# A nanobody interface on aminodeoxychorismate lyase

The target is aminodeoxychorismate lyase from Acinetobacter, an enzyme that makes the folate precursor para-aminobenzoate. The site lies across neighbouring helices and the loops and strand beside them, where nonpolar surface is bordered by charged and polar side chains.

Target sequence: MQCFKNAQPVLDISLLDRAFHYGDGCFTTGRIRNNVIELEDLHLARLKLACEKLHLNVNLELINQSIEKLKLEHKILNGTFKIVISRGEGQRGYSLPEHDADFWFYFYSKETQDFQYELIQAGVLTQSIGLLAPNLVGVKSLNRLEQVLLKKEADEKKWAEALVTDIQGSVVEGVSSNCFVRINNTWITPELRYNGVHGIMRTEILLRMKQQGISCEQRRINQNEIPNIRSLFFCNALSPMKIVTELNSEQLNTQACIDLFHHLQLNQIR

Starting nanobody: QVQLVETGGGLVQPGGSLRLSCTASGFDSSDYDYTWYRQAPGKQRELVAVIIDAFGYTNYTDSVRGRFTISRDNTKNMVYLQMNSLKPEDTAVYYCNVDDPSSWGQGTQVTVSS

Predicted structure:
């Protein structure tokens, strides 16, 4: 793991950093392959919106500077990255400090190959998530405690992913992924109006579905519709499709997901 | 379900401009994706432009990039397609879509002819 703060190598973080004290920032995680950030335009668009909503002033061109410095130490960049935008150092209290935000770039070197779909067993978690404040909807903030507790339940049940509901009884997403379901021969993904993560891969899949003329509804899915699910997959920026073979021990149709994976060419992400 | 009404089409000379409007009803969220498609005579319906609401992200098919701009009015559930530097190959019926329903409205005709 290598880490850059504002495109300079670093081994530590300030004791006064508001990301540590308050989760005062936002982030994105993705894959670098052959020196290229996959889906870079979507990652930058999501970060830009988050920075606008959080009033973070940051130079996103630092992504290029960070990559160029990594290239000095690597013949070719392959692996995963994490970008963190932190408010930076601040005094006690919630008032905003008078300085630019810090741009953090983490690189984890790893062999990469074309994406493959995975087959998993899953279930529905008993813990629910809440609703976000309206001005925080769409922000992938550093405040991830709900997901930490959901992951604990999923690990106890030995599920790599699981369906998560909210306090209103809506199906929202997976623990660290978005979800797509097939009900009555229709693809549906939750609308994510009040919570959930507006995922990079979810967005790419929806765009490719539109380009290929494949219908997908973005709507509320009530938890009482879960027995009607005939196909289900999870997706995130590091895995375009985790196909569910069984949901709470009920068999699902995996072929519809496999066909979609190939039709959309999800093995080829740029 | 969702109702979509496209307006603003017409006859225009090459190099001219038009602004298409889409009024969407039956939902009330600014978090949906809004898409313009077009269909020329004898051709398949093709994607023209998309605005991905959650990010404010826009994307375009290559043939219109730099000439067309998709935008929205967050207060009115309205989506626009500003079409500049129009060419004869832009002649088509233009449709808007909000969540890729199985049905399509009548669309709005754009004709680019000298």
């Amino acid at each position: 793991m290598q880490c850059f703060k504002n495109a300079q190598p670093v081994l530590d973080i300030s004791l006064l950093d508001r990301a540590f004290h308050y989760g005062d920032g936002c982030f994105t995680t993705g894959r670098i392959r052959n020196n290229v950030i996959e889906l870079e335009d979507l990652h930058l668009a999501r970060l830009k919106l988050a920075c606008e909503k959080l009033h973070l002033n940051v130079n996103l061109e630092l992504i290029n500077q960070s990559i160029e410095k990594l290239k000095l130490e690597h013949k070719i960049l392959n692996g995963t990255f994490k970008i963190v935008i932190s408010r930076g150092e601040g005094q006690r209290g919630y008032s905003l400090p008078e300085h630019d935000a810090d741009f953090w770039f983490y690189f984890y070197s790893k062999e990469t190959q074309d994406f493959q779909y995975e087959l998993i067993q899953a279930g529905v978690l008993t813990q629910s998530i809440g609703l976000l404040a309206p001005n925080l909807v769409g922000v992938k903030s550093l405040n991830r405690l709900e997901q930490v507790l959901l992951k604990k339940e999923a690990d106890e049940k030995k599920w790599a992913e699981a369906l998560v509901t909210d306090i209103q009884g809506s199906v929202v997403e997976g623990v660290s992924s978005n979800c797509f379901v097939r009900i009555n021969n229709t693809w549906i993904t939750p609308e994510l109006r009040y919570n959930g993560v507006h995922g990079i891969m979810r967005t790419e899949i929806l765009l490719r579905m539109k380009q290929q003329g494949i219908s997908c509804e973005q709507r509320r899915i009530n938890q009482n519709e879960i027995p009607n699910i005939r196909s289900l997959f999870f997706c995130n920026a590091l895995s375009p499709m985790k196909i569910v073979t069984e949901l709470n021990s009920e068999q699902l149709n995996t072929q519809a997901c496999i066909d979609l994976f190939h039709h959309l060419q999800l093995n080829q992400i740029r | 379900q969702v109702q979509l009404v496209e307006t603003g089409g017409g006859l225009v000379q090459p190099g001219g401009s038009l602004r298409l409007s889409c009024t969407a009803s039956g939902f009330d969220s600014s978090d949906y994706d809004y898409t313009w498609y077009r269909q020329a005579p004898g051709k398949q319906r093709e994607l023209v432009a998309v605005i991905i609401d959650a990010f404010g992200y826009t994307n375009y098919t290559d043939s219109v990039r730099g000439r067309f701009t998709i935008s929205r009015d967050n207060t009115k559930n309205m989506v626009y397609l500003q079409m500049n530097s129009l060419k004869p190959e832009d002649t088509a019926v233009y449709y808007c879509n909000v969540d890729d329903p199985s049905s399509w409205g009548q669309g709005t005709q754009v004709t680019v002819s000298s």

The structures here are modelled, and every effect on binding is a prediction drawn from them rather than a measurement. Residues are numbered sequentially along each chain, not by an antibody scheme.

The binder is a single antibody domain of 114 residues with three recognition loops, CDR1 to CDR3. At the start, its CDR2 lies against the helices: Ala54 meets target His198, Phe55 sits between target Leu42 and Thr203 and their neighbours, and Tyr57 rests beside it. In CDR1, Asp28 forms a salt bridge with target Arg193, and Asp33 hydrogen-bonds to target Gln218. Framework Leu47 leans on target Gln211, and Asp100 of CDR3 on target Ser215.

## CDR3 and the tip of CDR2

Round 1 puts glutamate in place of binder Asp99, and predicted affinity is essentially unchanged. The aspartate, in CDR3, only grazes target Cys216, Glu217 and Gln218. Glutamate carries the same charge on a longer arm, lies against Gln218 and makes a hydrogen bond involving backbone with target Lys210. These new contacts bring no clear advantage, so Asp99 stays.

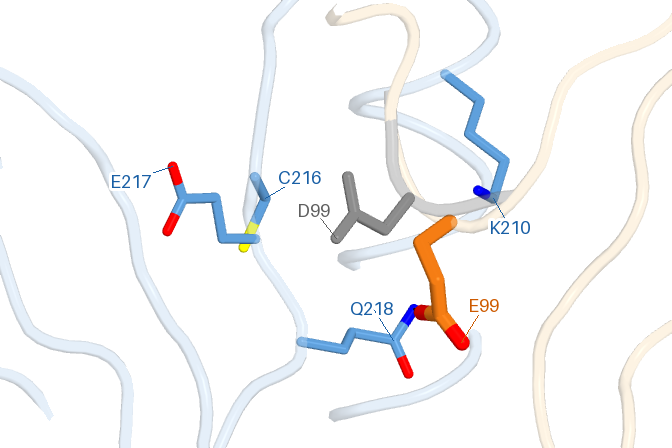
Glutamate in place of binder Asp99 near target Lys210, Cys216, Glu217 and Gln218, with the old side chain gray, the new one orange and target residues blue. Dashes in these pictures mark polar contacts in a single prediction; the text follows the consensus of the predictions, so the two can differ.

Round 2 tries asparagine in place of Ala54 and threonine in place of Phe55 in the binder's CDR2, a pair expected to hurt binding badly. Before the change, Ala54 touches target His198, while Phe55 nestles among target Leu42, Ala45, Arg46, His198, Ile200 and Thr203. Afterwards the nanobody cannot be placed reliably. A small, polar threonine probably covers this largely nonpolar patch poorly, but the bulkier, more polar residue at 54 could also be responsible. Neither is kept.

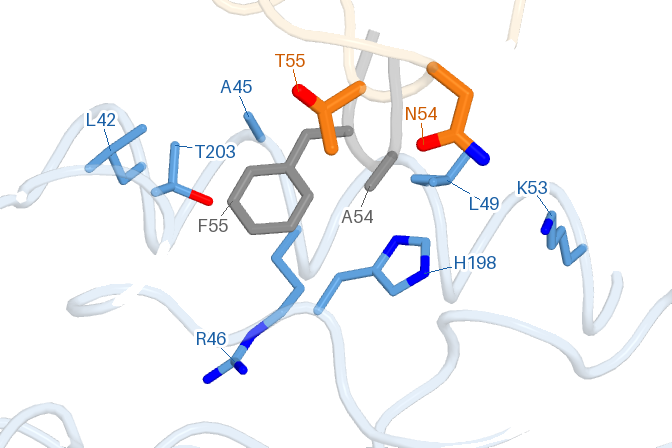
Asparagine in place of binder Ala54 and threonine in place of Phe55, with target residues including Leu42, Arg46, His198 and Thr203.

## The surface around target Thr203 and Lys210

With glutamate in place of binder Val50, the round 3 design is far less likely to bind, by the model. This CDR2 valine lightly brushes target Leu207 and Lys210, and the variant has no dependable bound arrangement. A nearby lysine might seem to invite an acid, but a charged group pays heavily for shedding water beside a leucine, which may be the difficulty here. Val50 remains.

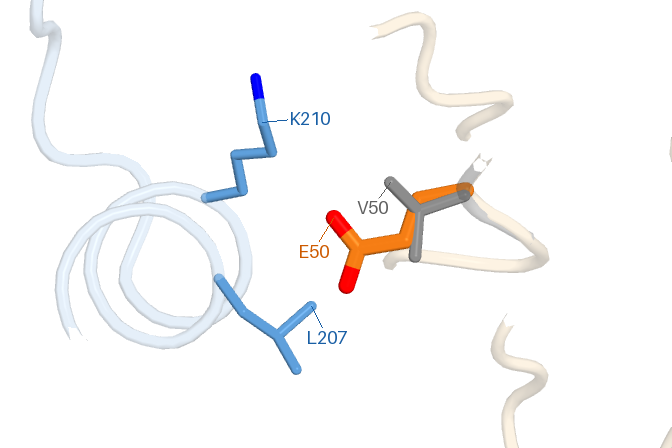
Glutamate in place of binder Val50, laid onto the earlier design's pose beside target Leu207 and Lys210.

Round 4 brings serine in place of Asp31 and lysine in place of Thr35 in the binder's CDR1, and predicted affinity decreases sharply. Asp31 originally makes slight contact with target Arg193, as Thr35 does with target Lys210. The variant's position is too uncertain to assign contacts. Removing an acid near arginine and adding a base near lysine could each spoil the charge match, and both substitutions are dropped.

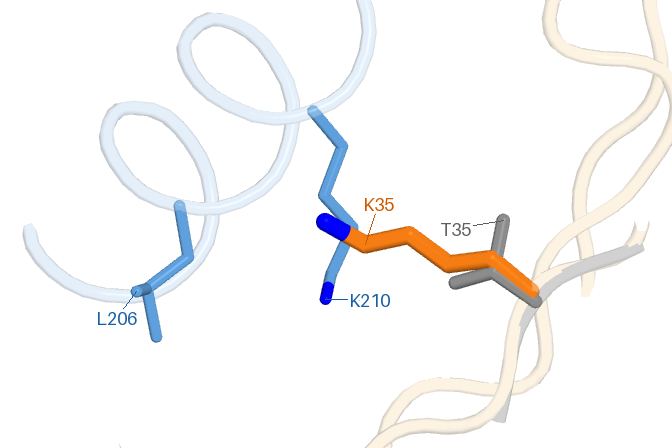
Lysine in place of binder Thr35, laid onto the earlier design's pose near target Leu206 and Lys210.

In round 5, aspartate in place of binder Ser29 and glycine in place of Ile52 are predicted to diminish binding greatly. Ser29, in CDR1, has no consistent partner, and Ile52, in CDR2, just reaches target Thr203. Such sparse contacts do not explain why the model now finds no convincing complex. Glycine may loosen CDR2 by removing a branched side chain, although the added acid cannot be excluded. The starting design is still the best design so far.

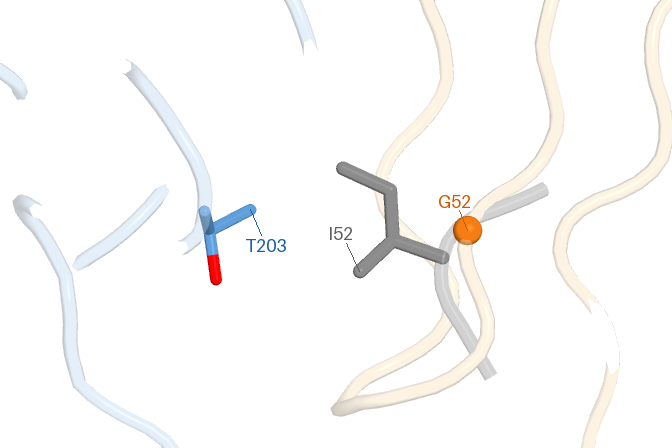
Glycine in place of binder Ile52, beside target Thr203.

## The flanks of CDR2 and CDR1

Round 6 puts arginine in place of binder Gly56, and predicted affinity increases. The glycine makes no lasting contact, whereas arginine extends from CDR2 along target Leu49 and forms a salt bridge with target Glu52. Its chemistry seems well matched to this spot, with a hydrocarbon stem for the leucine and a positive tip for the acid. Arg56 is carried forward.

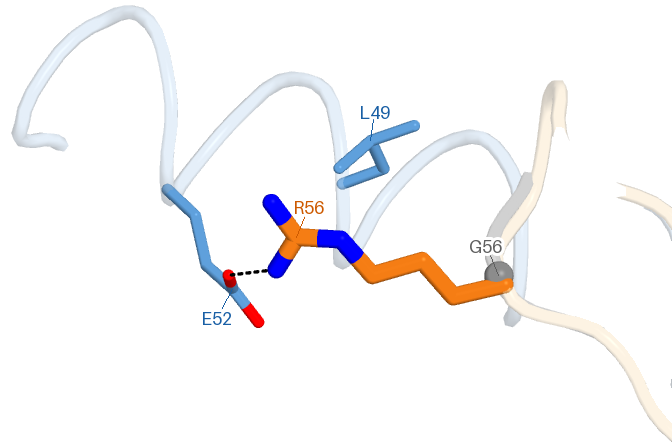
Arginine in place of binder Gly56, with target Leu49 and Glu52.

Round 7 combines isoleucine in place of binder Ser29 with asparagine in place of Tyr57, and the result is far inferior by the score. In the best design so far, Ser29 skims target Arg193, while Tyr57 lies over target Asp41, Leu42 and Ala45. No trustworthy placement emerges for the variant. Asparagine lacks the ring's broad face, a plausible cause, though a greasy residue at 29 may contribute. Both are discarded.

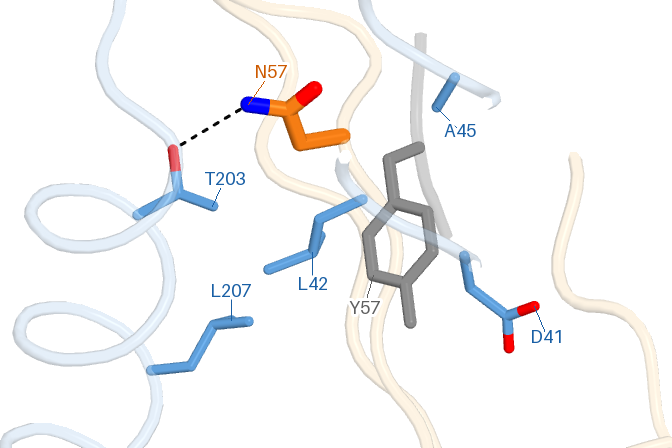
Asparagine in place of binder Tyr57, with target Asp41, Leu42, Ala45, Thr203 and Leu207.

Isoleucine in place of binder Tyr32, in round 8, leaves the design about as likely to bind, by the model. Neither side chain holds a steady contact with the target from this CDR1 position, which may be why the change of shape matters so little. Tyr32 is retained.

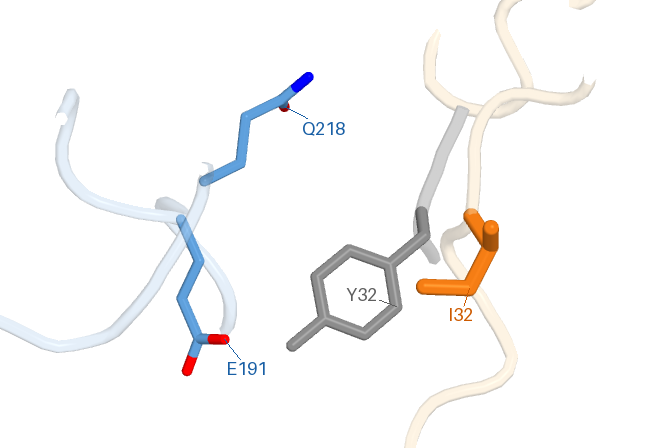
Isoleucine in place of binder Tyr32, near target Glu191 and Gln218.

Round 9 has aspartate in place of binder Val50 and valine in place of Arg56, which together are expected to hurt severely. In the best design so far, Val50 sits against target Leu207 and Lys210, and Arg56 engages target Leu49 and Glu52. The variant settles into no reliable pose. Valine at 56 cannot make the salt bridge, and an acid at 50 echoes round 3, so either could account for the loss. Val50 and Arg56 stay.

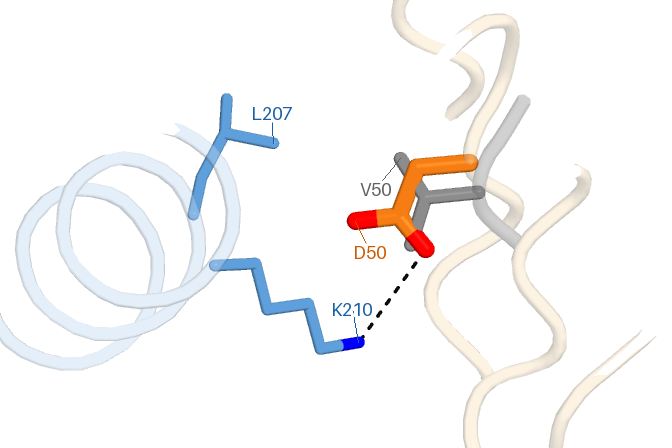
Aspartate in place of binder Val50, with target Leu207 and Lys210.

## The charged rim and the nonpolar patch

Round 10 tests aspartate in place of binder Ser29 with tyrosine in place of Asp99, and predicted affinity decreases steeply. In the best design so far, Asp99 forms a salt bridge with target Lys210 and a hydrogen bond with target Gln218, while Ser29 grazes target Arg193. Neither replacement keeps a stable contact. Losing the charge at 99 is a reasonable explanation, since glutamate is tolerated there. However, Asp29 also appears in round 5 and is not tested alone. The pair is rejected.

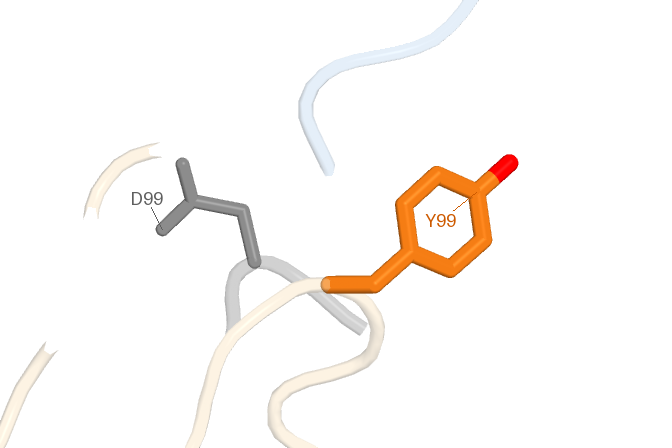
Tyrosine in place of binder Asp99, with the old binder laid onto the new pose and no target residue close enough to draw.

Leucine in place of binder Phe55, in round 11, is predicted to boost binding. The ring spreads across target Leu42, Ala45, Arg46, His198, Ile200 and Thr203, whereas leucine rests only on Arg46 and Thr203. Elsewhere, binder Asp31 gains a salt bridge with target Arg193. A smaller side chain that remains hydrophobic, unlike the earlier threonine, may let the whole nanobody seat more comfortably. Leu55 joins Arg56 in the best design so far.

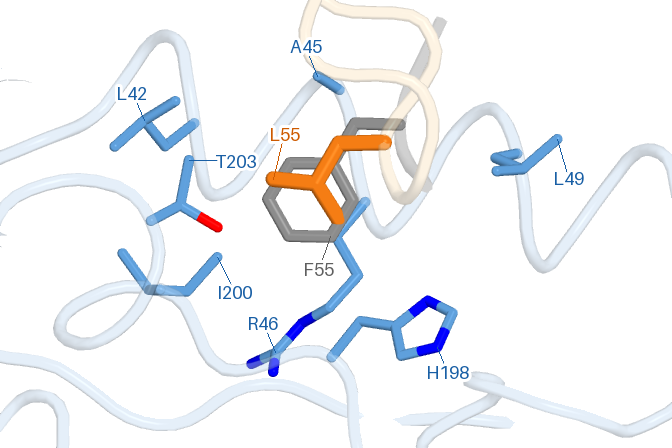
Leucine in place of binder Phe55, among target Leu42, Ala45, Arg46, Leu49, His198, Ile200 and Thr203.

Round 12 puts glutamate in place of both Asp31 and Asp33 in the binder's CDR1, giving a design much less likely to bind, by the model. Glu33 preserves the salt bridge with target Lys210 and the hydrogen bond to target Gln218. Glu31 loses the pairing with target Arg193, and binder Ile52 no longer rests on target Thr203. Charge is unchanged, so side-chain length probably matters at one or both positions. The aspartates remain.

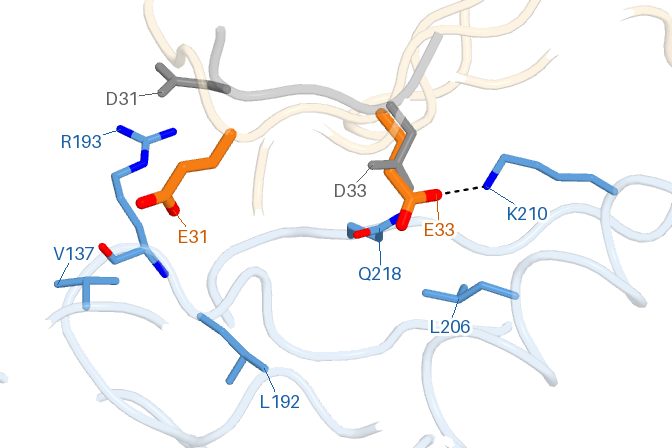
Glutamate in place of binder Asp31 and Asp33, with target residues including Arg193, Lys210 and Gln218.

## CDR2 and CDR3, from helix to strand

In round 13, valine in place of binder Ile52 and glycine in place of Asp100 are expected to help. Isoleucine contacts target Thr203 and Leu207, and the shorter valine keeps Thr203. Asp100 has no steady partner at this stage, while glycine lightly touches target Glu217 and Gln218.

CDR1 contacts shift as well. Binder Asp28 takes over from Asp31 in the salt bridge with target Arg193, binder Ser30 hydrogen-bonds to that arginine, and binder Tyr32 to target Glu191. Trimming position 52 may adjust the fit, or removing an acid near Glu217 may ease repulsion, but their effects cannot be separated. Both substitutions are carried forward.

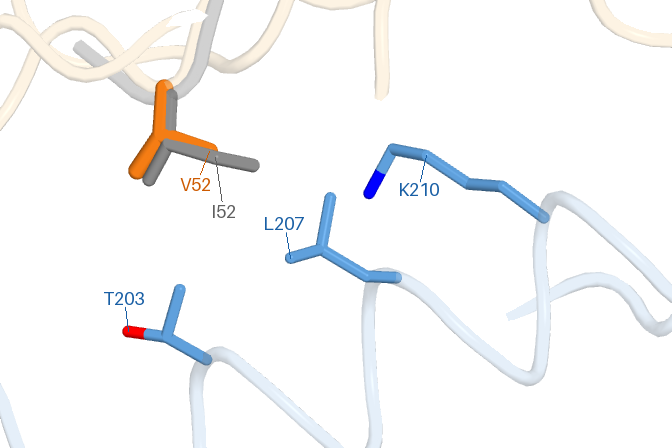
Valine in place of binder Ile52, with target Thr203, Leu207 and Lys210.

Round 14 tries histidine in place of binder Gly100, and the design is comparable by the score. Where glycine only brushes target Glu217 and Gln218, histidine hydrogen-bonds to the backbone of Gln218. Meanwhile, binder Asp99 loses its hydrogen bond and packing with that same glutamine. Gain and loss appear to cancel, and Gly100 stays.

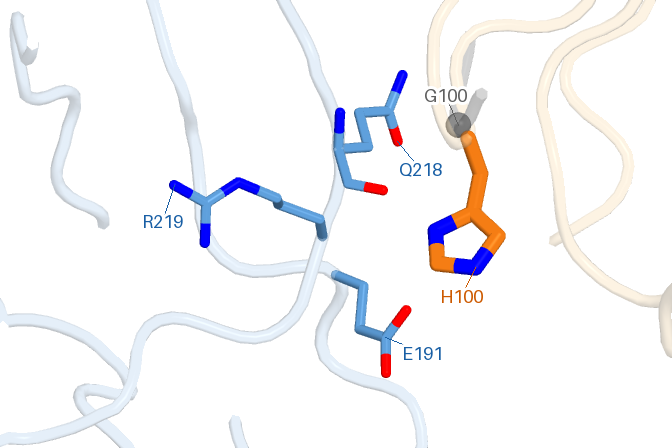
Histidine in place of binder Gly100, with target Glu191, Gln218 and Arg219.

## The whole interface

The best design overall comes from round 13 and differs from the start by Val52, Leu55, Arg56 and Gly100. It is far superior to the starting nanobody by the score, and its interface is modelled with confidence.

Final nanobody: QVQLVETGGGLVQPGGSLRLSCTASGFDSSDYDYTWYRQAPGKQRELVAVIVDALRYTNYTDSVRGRFTISRDNTKNMVYLQMNSLKPEDTAVYYCNVDGPSSWGQGTQVTVSS

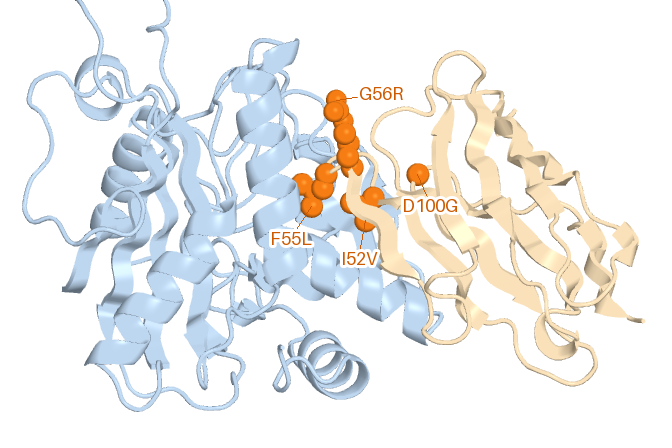
The whole final complex, with the target pale blue, the binder pale orange and the side chains that differ from the start as orange spheres.

The predictions favor a binder whose CDR2 covers the helices with compact nonpolar side chains: Val50 on target Leu207 and Lys210, Val52 on Thr203, Ala54 on His198, and Leu55 on Arg46 and Thr203. Beside these, they favor the broad ring of Tyr57 over target Asp41, Leu42 and Ala45, and the long, positive Arg56 reaching across target Leu49 to Glu52. Only Leu55 and Arg56 show their predicted benefit as single substitutions.

Around that patch, the model favors acids and hydrogen-bonding groups. Binder Asp33 and Asp99 engage target Lys210 and Gln218, while binder Asp28, Ser30 and Tyr32 gather around target Arg193, with Tyr32 also reaching Glu191. The framework contributes too, with Tyr37 bonding to the backbone of target Lys210 and Leu47 lying against Lys210 and Gln211. Binder position 100 accepts glycine or histidine.

The clearest thing to avoid is an acid at binder position 50. With less certainty, because the substitutions come in pairs, the predictions also disfavor small polar residues at 55 or 57, glycine at 52, lysine at 35, aspartate at 29, longer acids at 31 and 33, and loss of the acid at 99.